User: The target is a tyrosine specific protein phosphatases domain-containing protein from Clupeocephala.

Target sequence: MLQLCKVTNALFISNARSACSDELIQQEAVTLCINVSKQQPFPSTGVTRLQVPVYDDPNEDLHSHFDRCADAIQQEADRGGRSVVYCKNGRSRSASICVAYLMKHRDLSLTAALQDEFTVEMDQWGVVDTFSLIVN

Starting minibinder: MSELERLLERAQELLREADAEEAAVRAASASGSSPAARRERRRIRRLMRFLSIVIQLIRYFQKNEREVARAQTPLGKLLKRLFQ

Backbone model:
């Protein structure tokens, strides 16, 4: 099912198939696409493009990209635009960028931002108990 | 110890434990590639991915806290007023 999932009024997260739907991009008035992958395409529309070329691998460095992406999201929101952050499956890579944005620009704590962006993944990965051990 | 330092230490400990567990599952498999061993290693690698993300986010937040604290030192506050 194709959809852009809302994180804030100006920020969506999705998989690549959804982010490459020109219809959805136009329907949601997306103006910035942040592509957190090496191999996934951008939509055909004339949106602003930002690529974060990382694999889906525990050893990939996401940390060095958090500031630029979080700032780009906020700048786009400030000028009335809307962003989508995506990777192939719309999961860990794109969700981590969204968490960094929420922590930097929306003042959420780490735990609140992780719960907001990773709730489904934590349950699917069986890490809910591990998360509790970390935060408690 | 700050809350972020406690969270970082705990997440790093859990990551080391997960890495050791994956290695143990690999070593215990007679073929090294049985379906059960592959399923268990995939589960552990997903946990490691989650822990790596948590660690990277904690370090990112620690960097931002240090930058804010530096600006809020008495000298930093004075400089801000002078260049206001």
């Amino acid at each position: 099912m194709l959809q852009l999932c809302k994180v804030t009024n100006a920020l969506f997260i999705s998989n690549a198939r959804s982010a490459c739907s020109d219809e959805l991009i136009q329907q949601e008035a997306v103006t910035l696409c942040i592509n957190v992958s090496k191999q996934q395409p951008f939509p055909s529309t004339g949106v602003t493009r930002l690529q974060v070329p990382v694999y889906d691998d525990p050893n990939e460095d996401l940390h060095s990209h958090f500031d630029r992406c979080a700032d780009a999201i906020q700048q786009e929101a400030d000028r009335g635009g809307r962003s989508v952050v995506y990777c192939k499956n719309g999961r860990s890579r794109s969700a981590s960028i969204c968490v960094a944005y929420l922590m930097k620009h929306r003042d959420l704590s780490l735990t609140a931002a992780l719960q907001d962006e990773f709730t489904v993944e934590m349950d699917q990965w069986g890490v809910v108990d591990t998360f509790s051990l970390i935060v408690n | 110890m700050s809350e972020l330092e406690r969270l970082l230490e705990r997440a790093q400990e859990l990551l080391r434990e997960a890495d050791a567990e994956e290695a143990a599952v690999r070593a215990a498999s007679a073929s090294g590639s049985s379906p059960a061993a592959r399923r268990e290693r995939r589960r552990i690698r997903r946990l490691m991915r989650f822990l790596s993300i948590v660690i990277q986010l904690i370090r990112y937040f620690q960097k931002n806290e240090r930058e804010v604290a530096r600006a809020q030192t008495p000298l930093g506050k004075l400089l801000k007023r002078l260049f206001q």

All structures and effects discussed here come from computed predictions of the interface, not from measurements.

What does F61W do in the first round?

Model: Phe61, on the binder's second helix, rests against the target's Met103. With tryptophan there, the modelled interface improves, and F61W is carried forward. Trp61 keeps the Met103 contact and also reaches the target's Ser109. That added reach may help, though contacts shift elsewhere too.

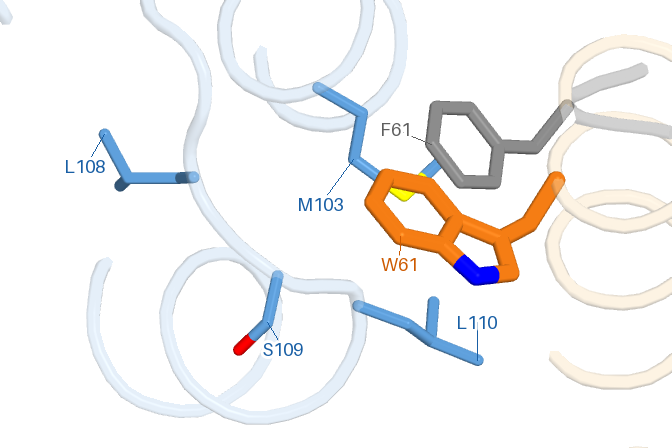
F61W beside target Met103 and Ser109, with the old side chain in gray, the new one in orange and target residues in blue. Each close-up shows one of several predicted models, with close polar atoms joined by dashes; some don't hold up in repeat predictions, and the text doesn't count them.

User: What about I53Q?

Model: Ile53, midway along the second helix, lies against the target's Leu62, Ser92 and Phe118. Computed binding goes down sharply relative to the best design so far. Glutamine forms hydrogen bonds with target Ser92 and Ser96 but loses Leu62 and Phe118, and the new bonds probably fail to repay the lost packing.

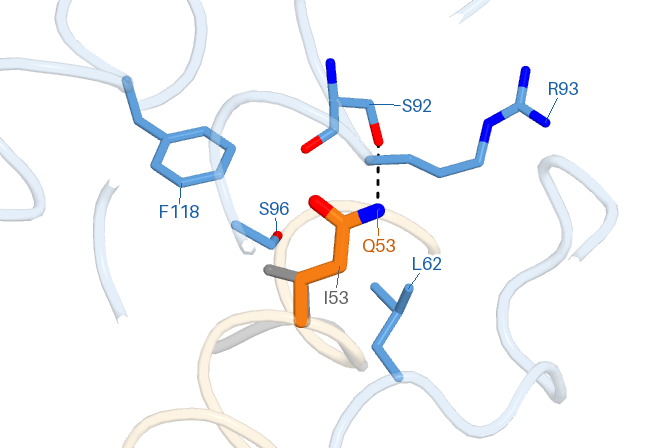
I53Q among target Leu62, Ser92, Ser96 and Phe118.

User: How do M48I and Y60S fare together?

Model: On the second helix, Met48 touches target Pro58, while Tyr60 fits against target Phe66, Asp67, Ala100 and Met103 and hydrogen-bonds to Asp67. The pair is predicted to be very harmful. The binder can no longer be placed reliably. Losing the tyrosine ring is a plausible cause, but the two effects cannot be separated.

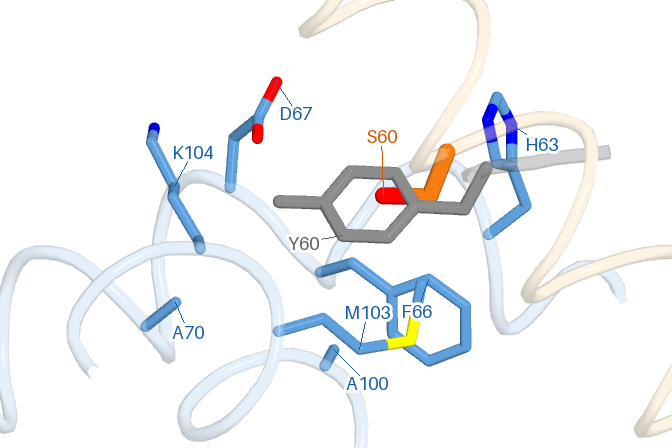
Y60S with target Phe66, Asp67, Ala100 and Met103.

User: And R59T?

Model: Arg59, on the same helix, only grazes the target's His63. The modelled interface deteriorates, so arginine stays. Threonine settles against His63 and binder Leu57 gains target Leu110, but binder Ile53 loses target Leu62. These mixed changes do not clearly explain the decline.

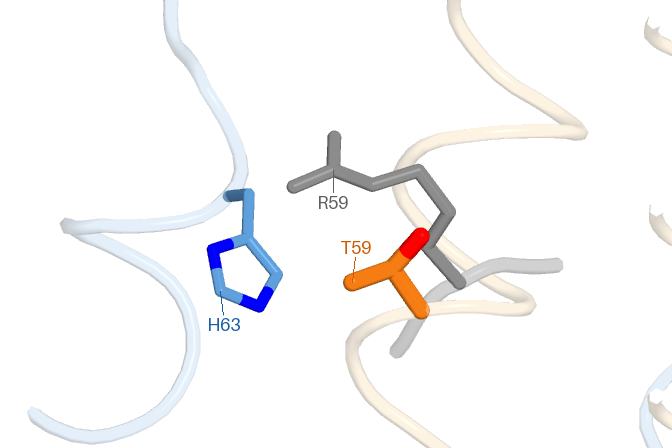
R59T next to target His63.

User: What happens with L47M and Y60E?

Model: Leu47, earlier in the second helix, touches target Trp125, and Tyr60 holds its site around target Phe66 and Asp67. Computed binding falls steeply. No dependable arrangement of the complex emerges. Glutamate would replace an aromatic ring with a negative charge near Asp67, a likely penalty, although L47M may contribute.

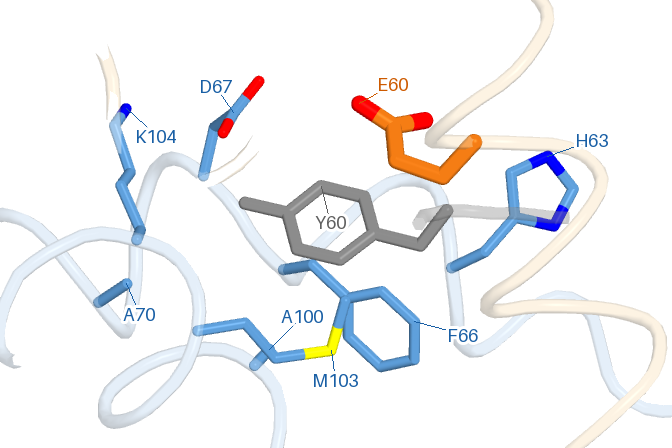
Y60E with target Phe66, Asp67, Ala100 and Met103.

User: What does L47Y do by itself?

Model: Here only the leucine touching target Trp125 is replaced. The substitution is predicted to be harmless but brings no gain, so Leu47 stays. Tyrosine meets the same tryptophan, suggesting that either side chain can supply this contact.

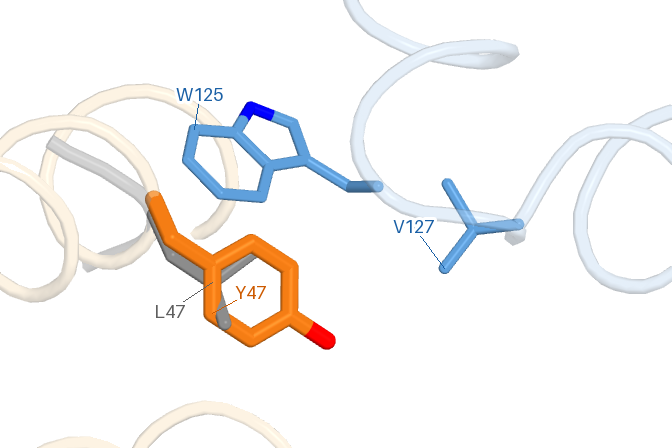
L47Y near target Trp125 and Val127.

User: How about L57Y with R59Y?

Model: Leu57, on the second helix, nestles among the target's Phe66, Val99, Ala100 and Met103, while Arg59 brushes target His63. The modelled interface deteriorates badly. The binder's position is too uncertain to assign new contacts. Tyrosine may be too large and polar for the leucine's hydrophobic pocket, but this round does not isolate it.

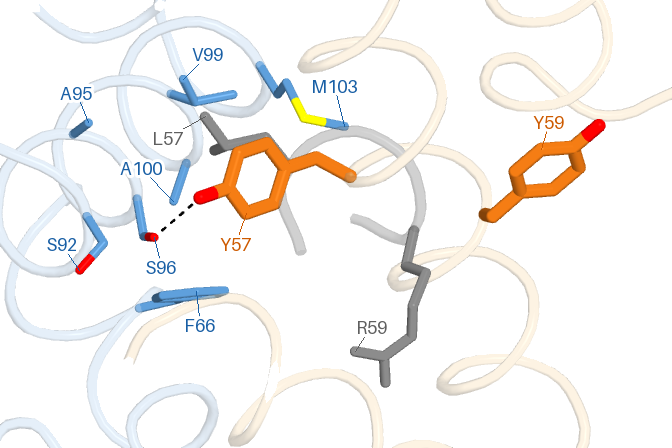
L57Y and R59Y, with target Phe66, Val99, Ala100 and Met103.

User: What comes of V54S and L57P?

Model: Val54 touches target Phe131, one helical turn from Leu57 in its pocket. Together the substitutions are predicted to do severe harm. The prediction gives no trustworthy placement. Proline tends to disrupt helices and serine removes hydrophobic surface, so either could undermine this face of the binder.

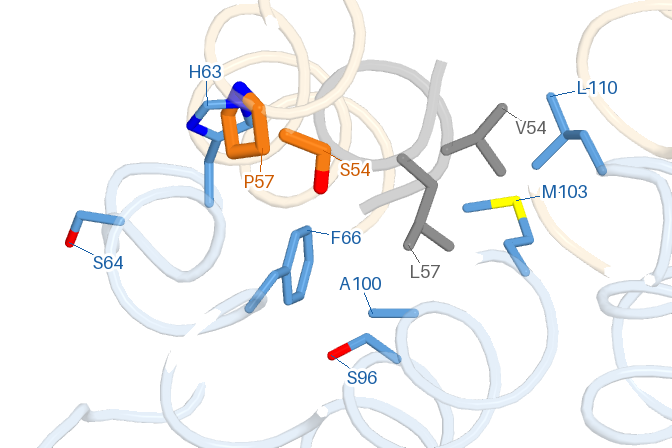
L57P and V54S laid onto the earlier design's pose, with target Phe66, Ala100, Met103 and Leu110.

User: And R46Y with S52I?

Model: On the second helix, Arg46 has only a glancing contact with target Gln124. Ser52 sits against target Pro58 and hydrogen-bonds to its backbone. Computed binding drops a long way, and how the chains meet becomes unclear. Isoleucine cannot make serine's side-chain hydrogen bond and may crowd the target loop, though R46Y could share the blame.

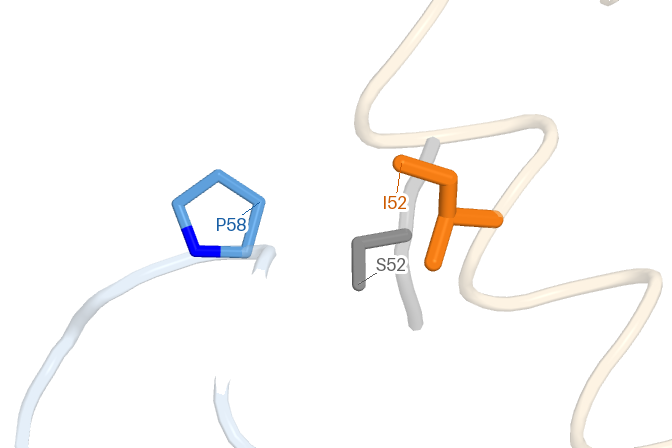
S52I beside target Pro58.

User: What does W61A do?

Model: Trp61, retained since the first round, touches target Met103 and Ser109. Alanine is predicted to be helpful, and this becomes the best design so far. Ala61 keeps only Met103, while on the binder's first helix Ala11 gains target Ile134 and Leu14 gains target Leu133 and Ile134. Some other contacts disappear. Since both tryptophan and alanine outrank phenylalanine, size alone is no explanation; a subtle change in how the binder sits may matter more.

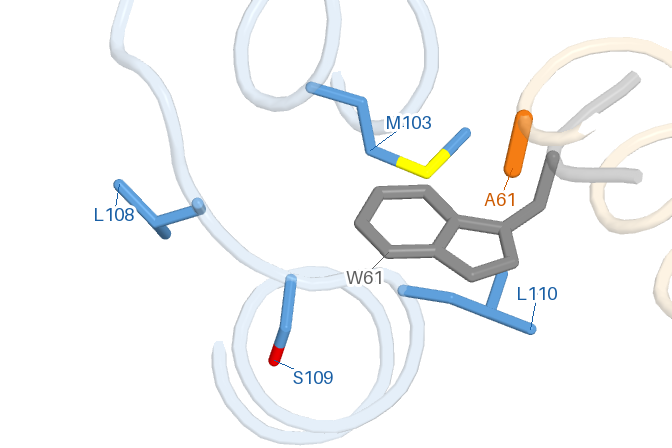
W61A with target Met103, Leu108, Ser109 and Leu110.

User: How do Q56N and Y60L fare?

Model: Gln56, on the second helix, hydrogen-bonds to the backbone of target Glu60, Leu62 and His63. Tyr60 now touches target Phe66, Asp67, Ala100 and Lys104, still bonding to Asp67. The modelled interface becomes far worse, with no reliable geometry to inspect. Asparagine may be too short to reach the backbone, and leucine lacks tyrosine's hydroxyl; either loss could matter.

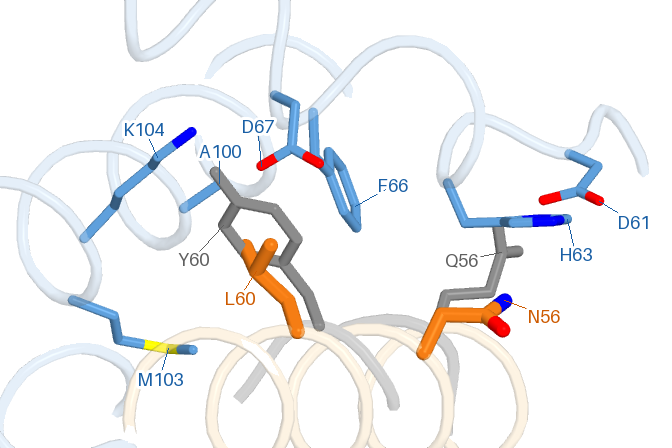
Y60L and Q56N, with target His63, Phe66, Asp67 and Lys104.

User: What about F50Q?

Model: Phe50, on the second helix, lies among target Met122, Trp125, Val127 and Phe131. Computed binding is essentially unchanged, and phenylalanine is retained. Glutamine hydrogen-bonds to target Thr130 and the backbone of Trp125, and touches Gly126 and Val127. These polar contacts apparently offset the lost aromatic packing.

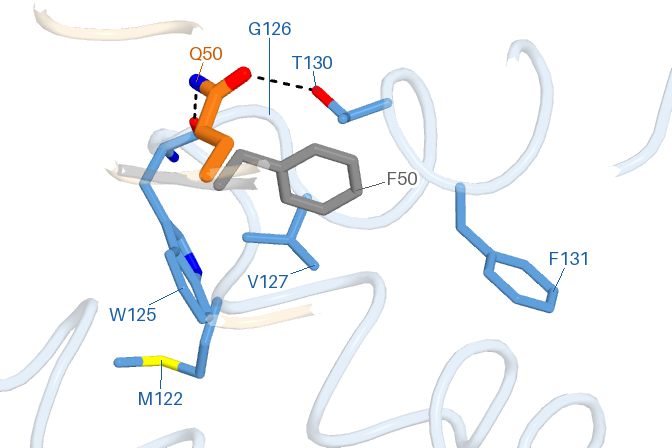
F50Q among target Met122, Trp125, Val127, Thr130 and Phe131.

User: What happens with R10K and Y60N?

Model: Arg10, on the first helix, hydrogen-bonds to the backbone of target Leu133, while Tyr60 occupies its site by target Phe66 and Asp67. This combination is predicted to be strongly harmful. Its new contacts cannot be read with confidence. Asparagine probably cannot fill the ring's space, though the effect of R10K alone is unknown.

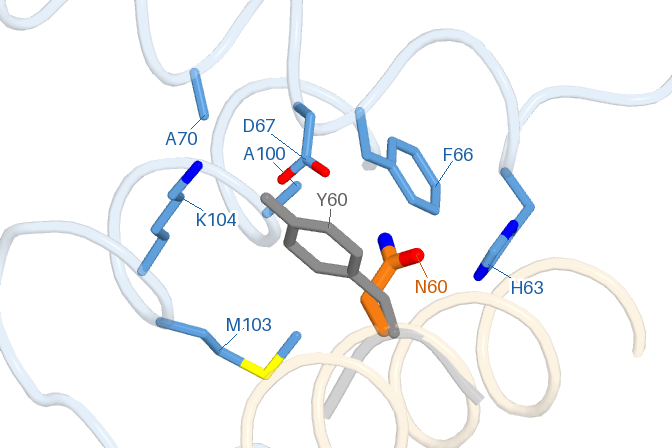
Y60N laid onto the earlier design's pose, with target Phe66, Asp67, Ala100 and Lys104.

User: And K63H?

Model: Lys63, on the binder's second helix, forms a salt bridge with target Asp67. The modelled interface holds about level, so lysine stays. Histidine hydrogen-bonds to the same aspartate, and binder Arg10 gains bonds to the backbone of target Ile134 and Asn136. A close approach of like charges, binder Glu67 and target Asp67, also disappears. Together these may compensate for the salt bridge.

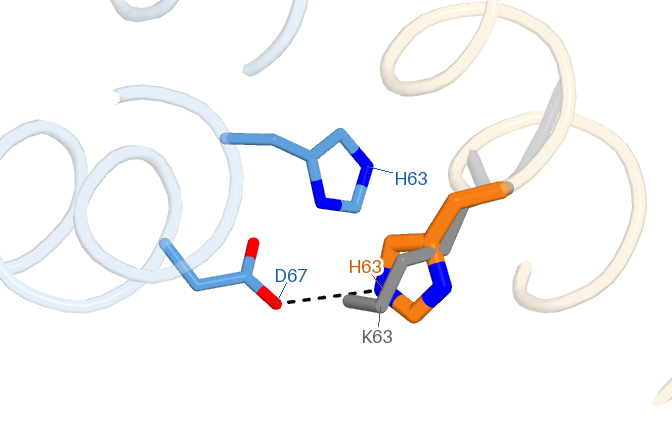
The binder's K63H beside target His63 and Asp67.

User: How about R59K with Y60E?

Model: Arg59 skims target His63, and Tyr60 has its ring against target Phe66 and its hydrogen bond to Asp67. Computed binding goes down by a wide margin. The binder shifts, leaving Lys59 without a consistent partner and its Glu60 just brushing target Ile134 and Val135. Packing against target Asp56, Leu62 and Leu133 is also lost. Removal of the ring and repulsion from Asp67 may drive the move, though R59K is not ruled out.

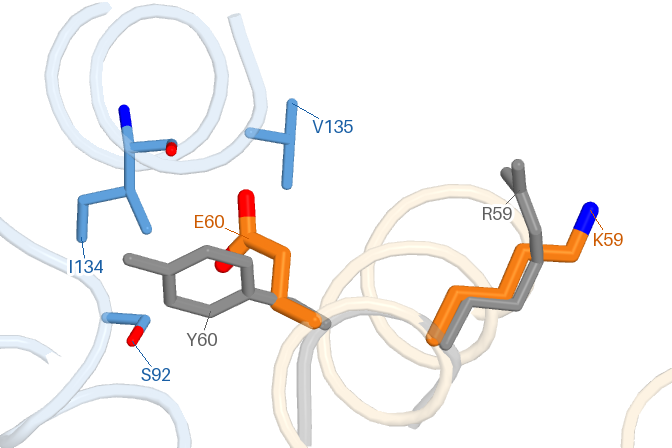
Y60E and R59K, with the old binder laid onto the new pose near target Ser92, Ile134 and Val135.

User: What do I53K and N64I do?

Model: Ile53 touches target Ser92 and Phe118. Asn64, farther along the second helix, makes faint contact with target Asp67, Met103 and Lys104. The modelled interface improves, and both substitutions are kept. Lys53 forms a salt bridge with target Asp56 and lies along Leu62, Ser92 and Arg93, while Ile64 rests against target Met103 and Lys104. Lysine may offer a charge pairing that glutamine cannot, and isoleucine adds hydrophobic contact, but neither can be credited alone.

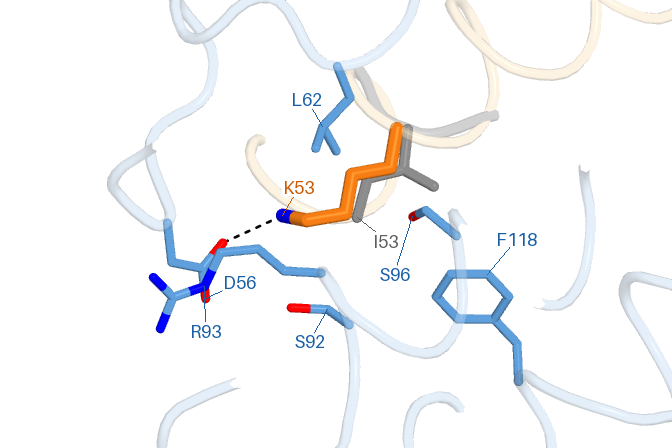
I53K with target Asp56, Leu62, Ser92 and Arg93.

User: Which design ranks highest overall?

Model: The one carrying I53K, F61A and N64I relative to the start. Its computed binding is far better than the starting design's, and its interface is predicted with confidence.

Final sequence: MSELERLLERAQELLREADAEEAAVRAASASGSSPAARRERRRIRRLMRFLSKVIQLIRYAQKIEREVARAQTPLGKLLKRLFQ

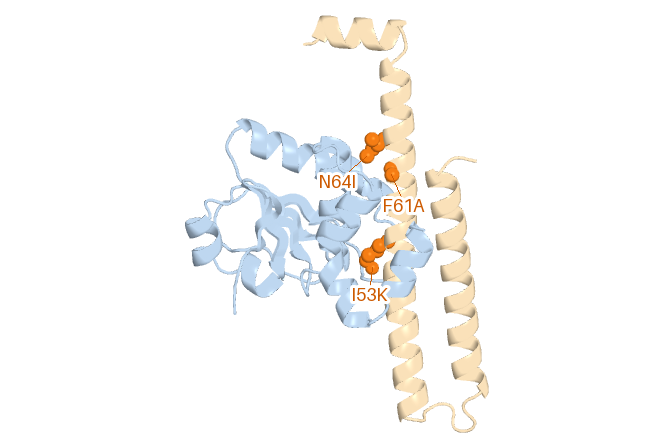
The whole final complex, with the target in pale blue, the binder in pale orange and side chains that differ from the start as orange spheres.

User: What does this target want from a binder?

Model: The predictions favor one helix carrying most of the interface. On it, Leu57 fills the hydrophobic pocket by target Phe66 and Val99, and Tyr60 combines ring packing with a hydrogen bond to target Asp67. Binder Ser52 and Gln56 provide polar side chains that bond to backbone in the target's Pro58 to His63 stretch. Positive charges meet the target's acids, with Arg49 and Lys53 at Asp56 and Lys63 at Asp67.

Around this core, the favored design sets a small Ala61 and a hydrophobic Ile64 against target Met103, and first-helix Leu7 and Leu14 against target Ile134. Binder positions 47, 50 and 63 tolerate tyrosine, glutamine and histidine, respectively.

The predictions disfavor glutamine at binder position 53 and threonine at 59. Every variant replacing Ser52, Gln56, Leu57 or Tyr60 also ranks far lower. Each includes a second substitution, so the case for keeping these residues is indirect, and it is strongest for Tyr60.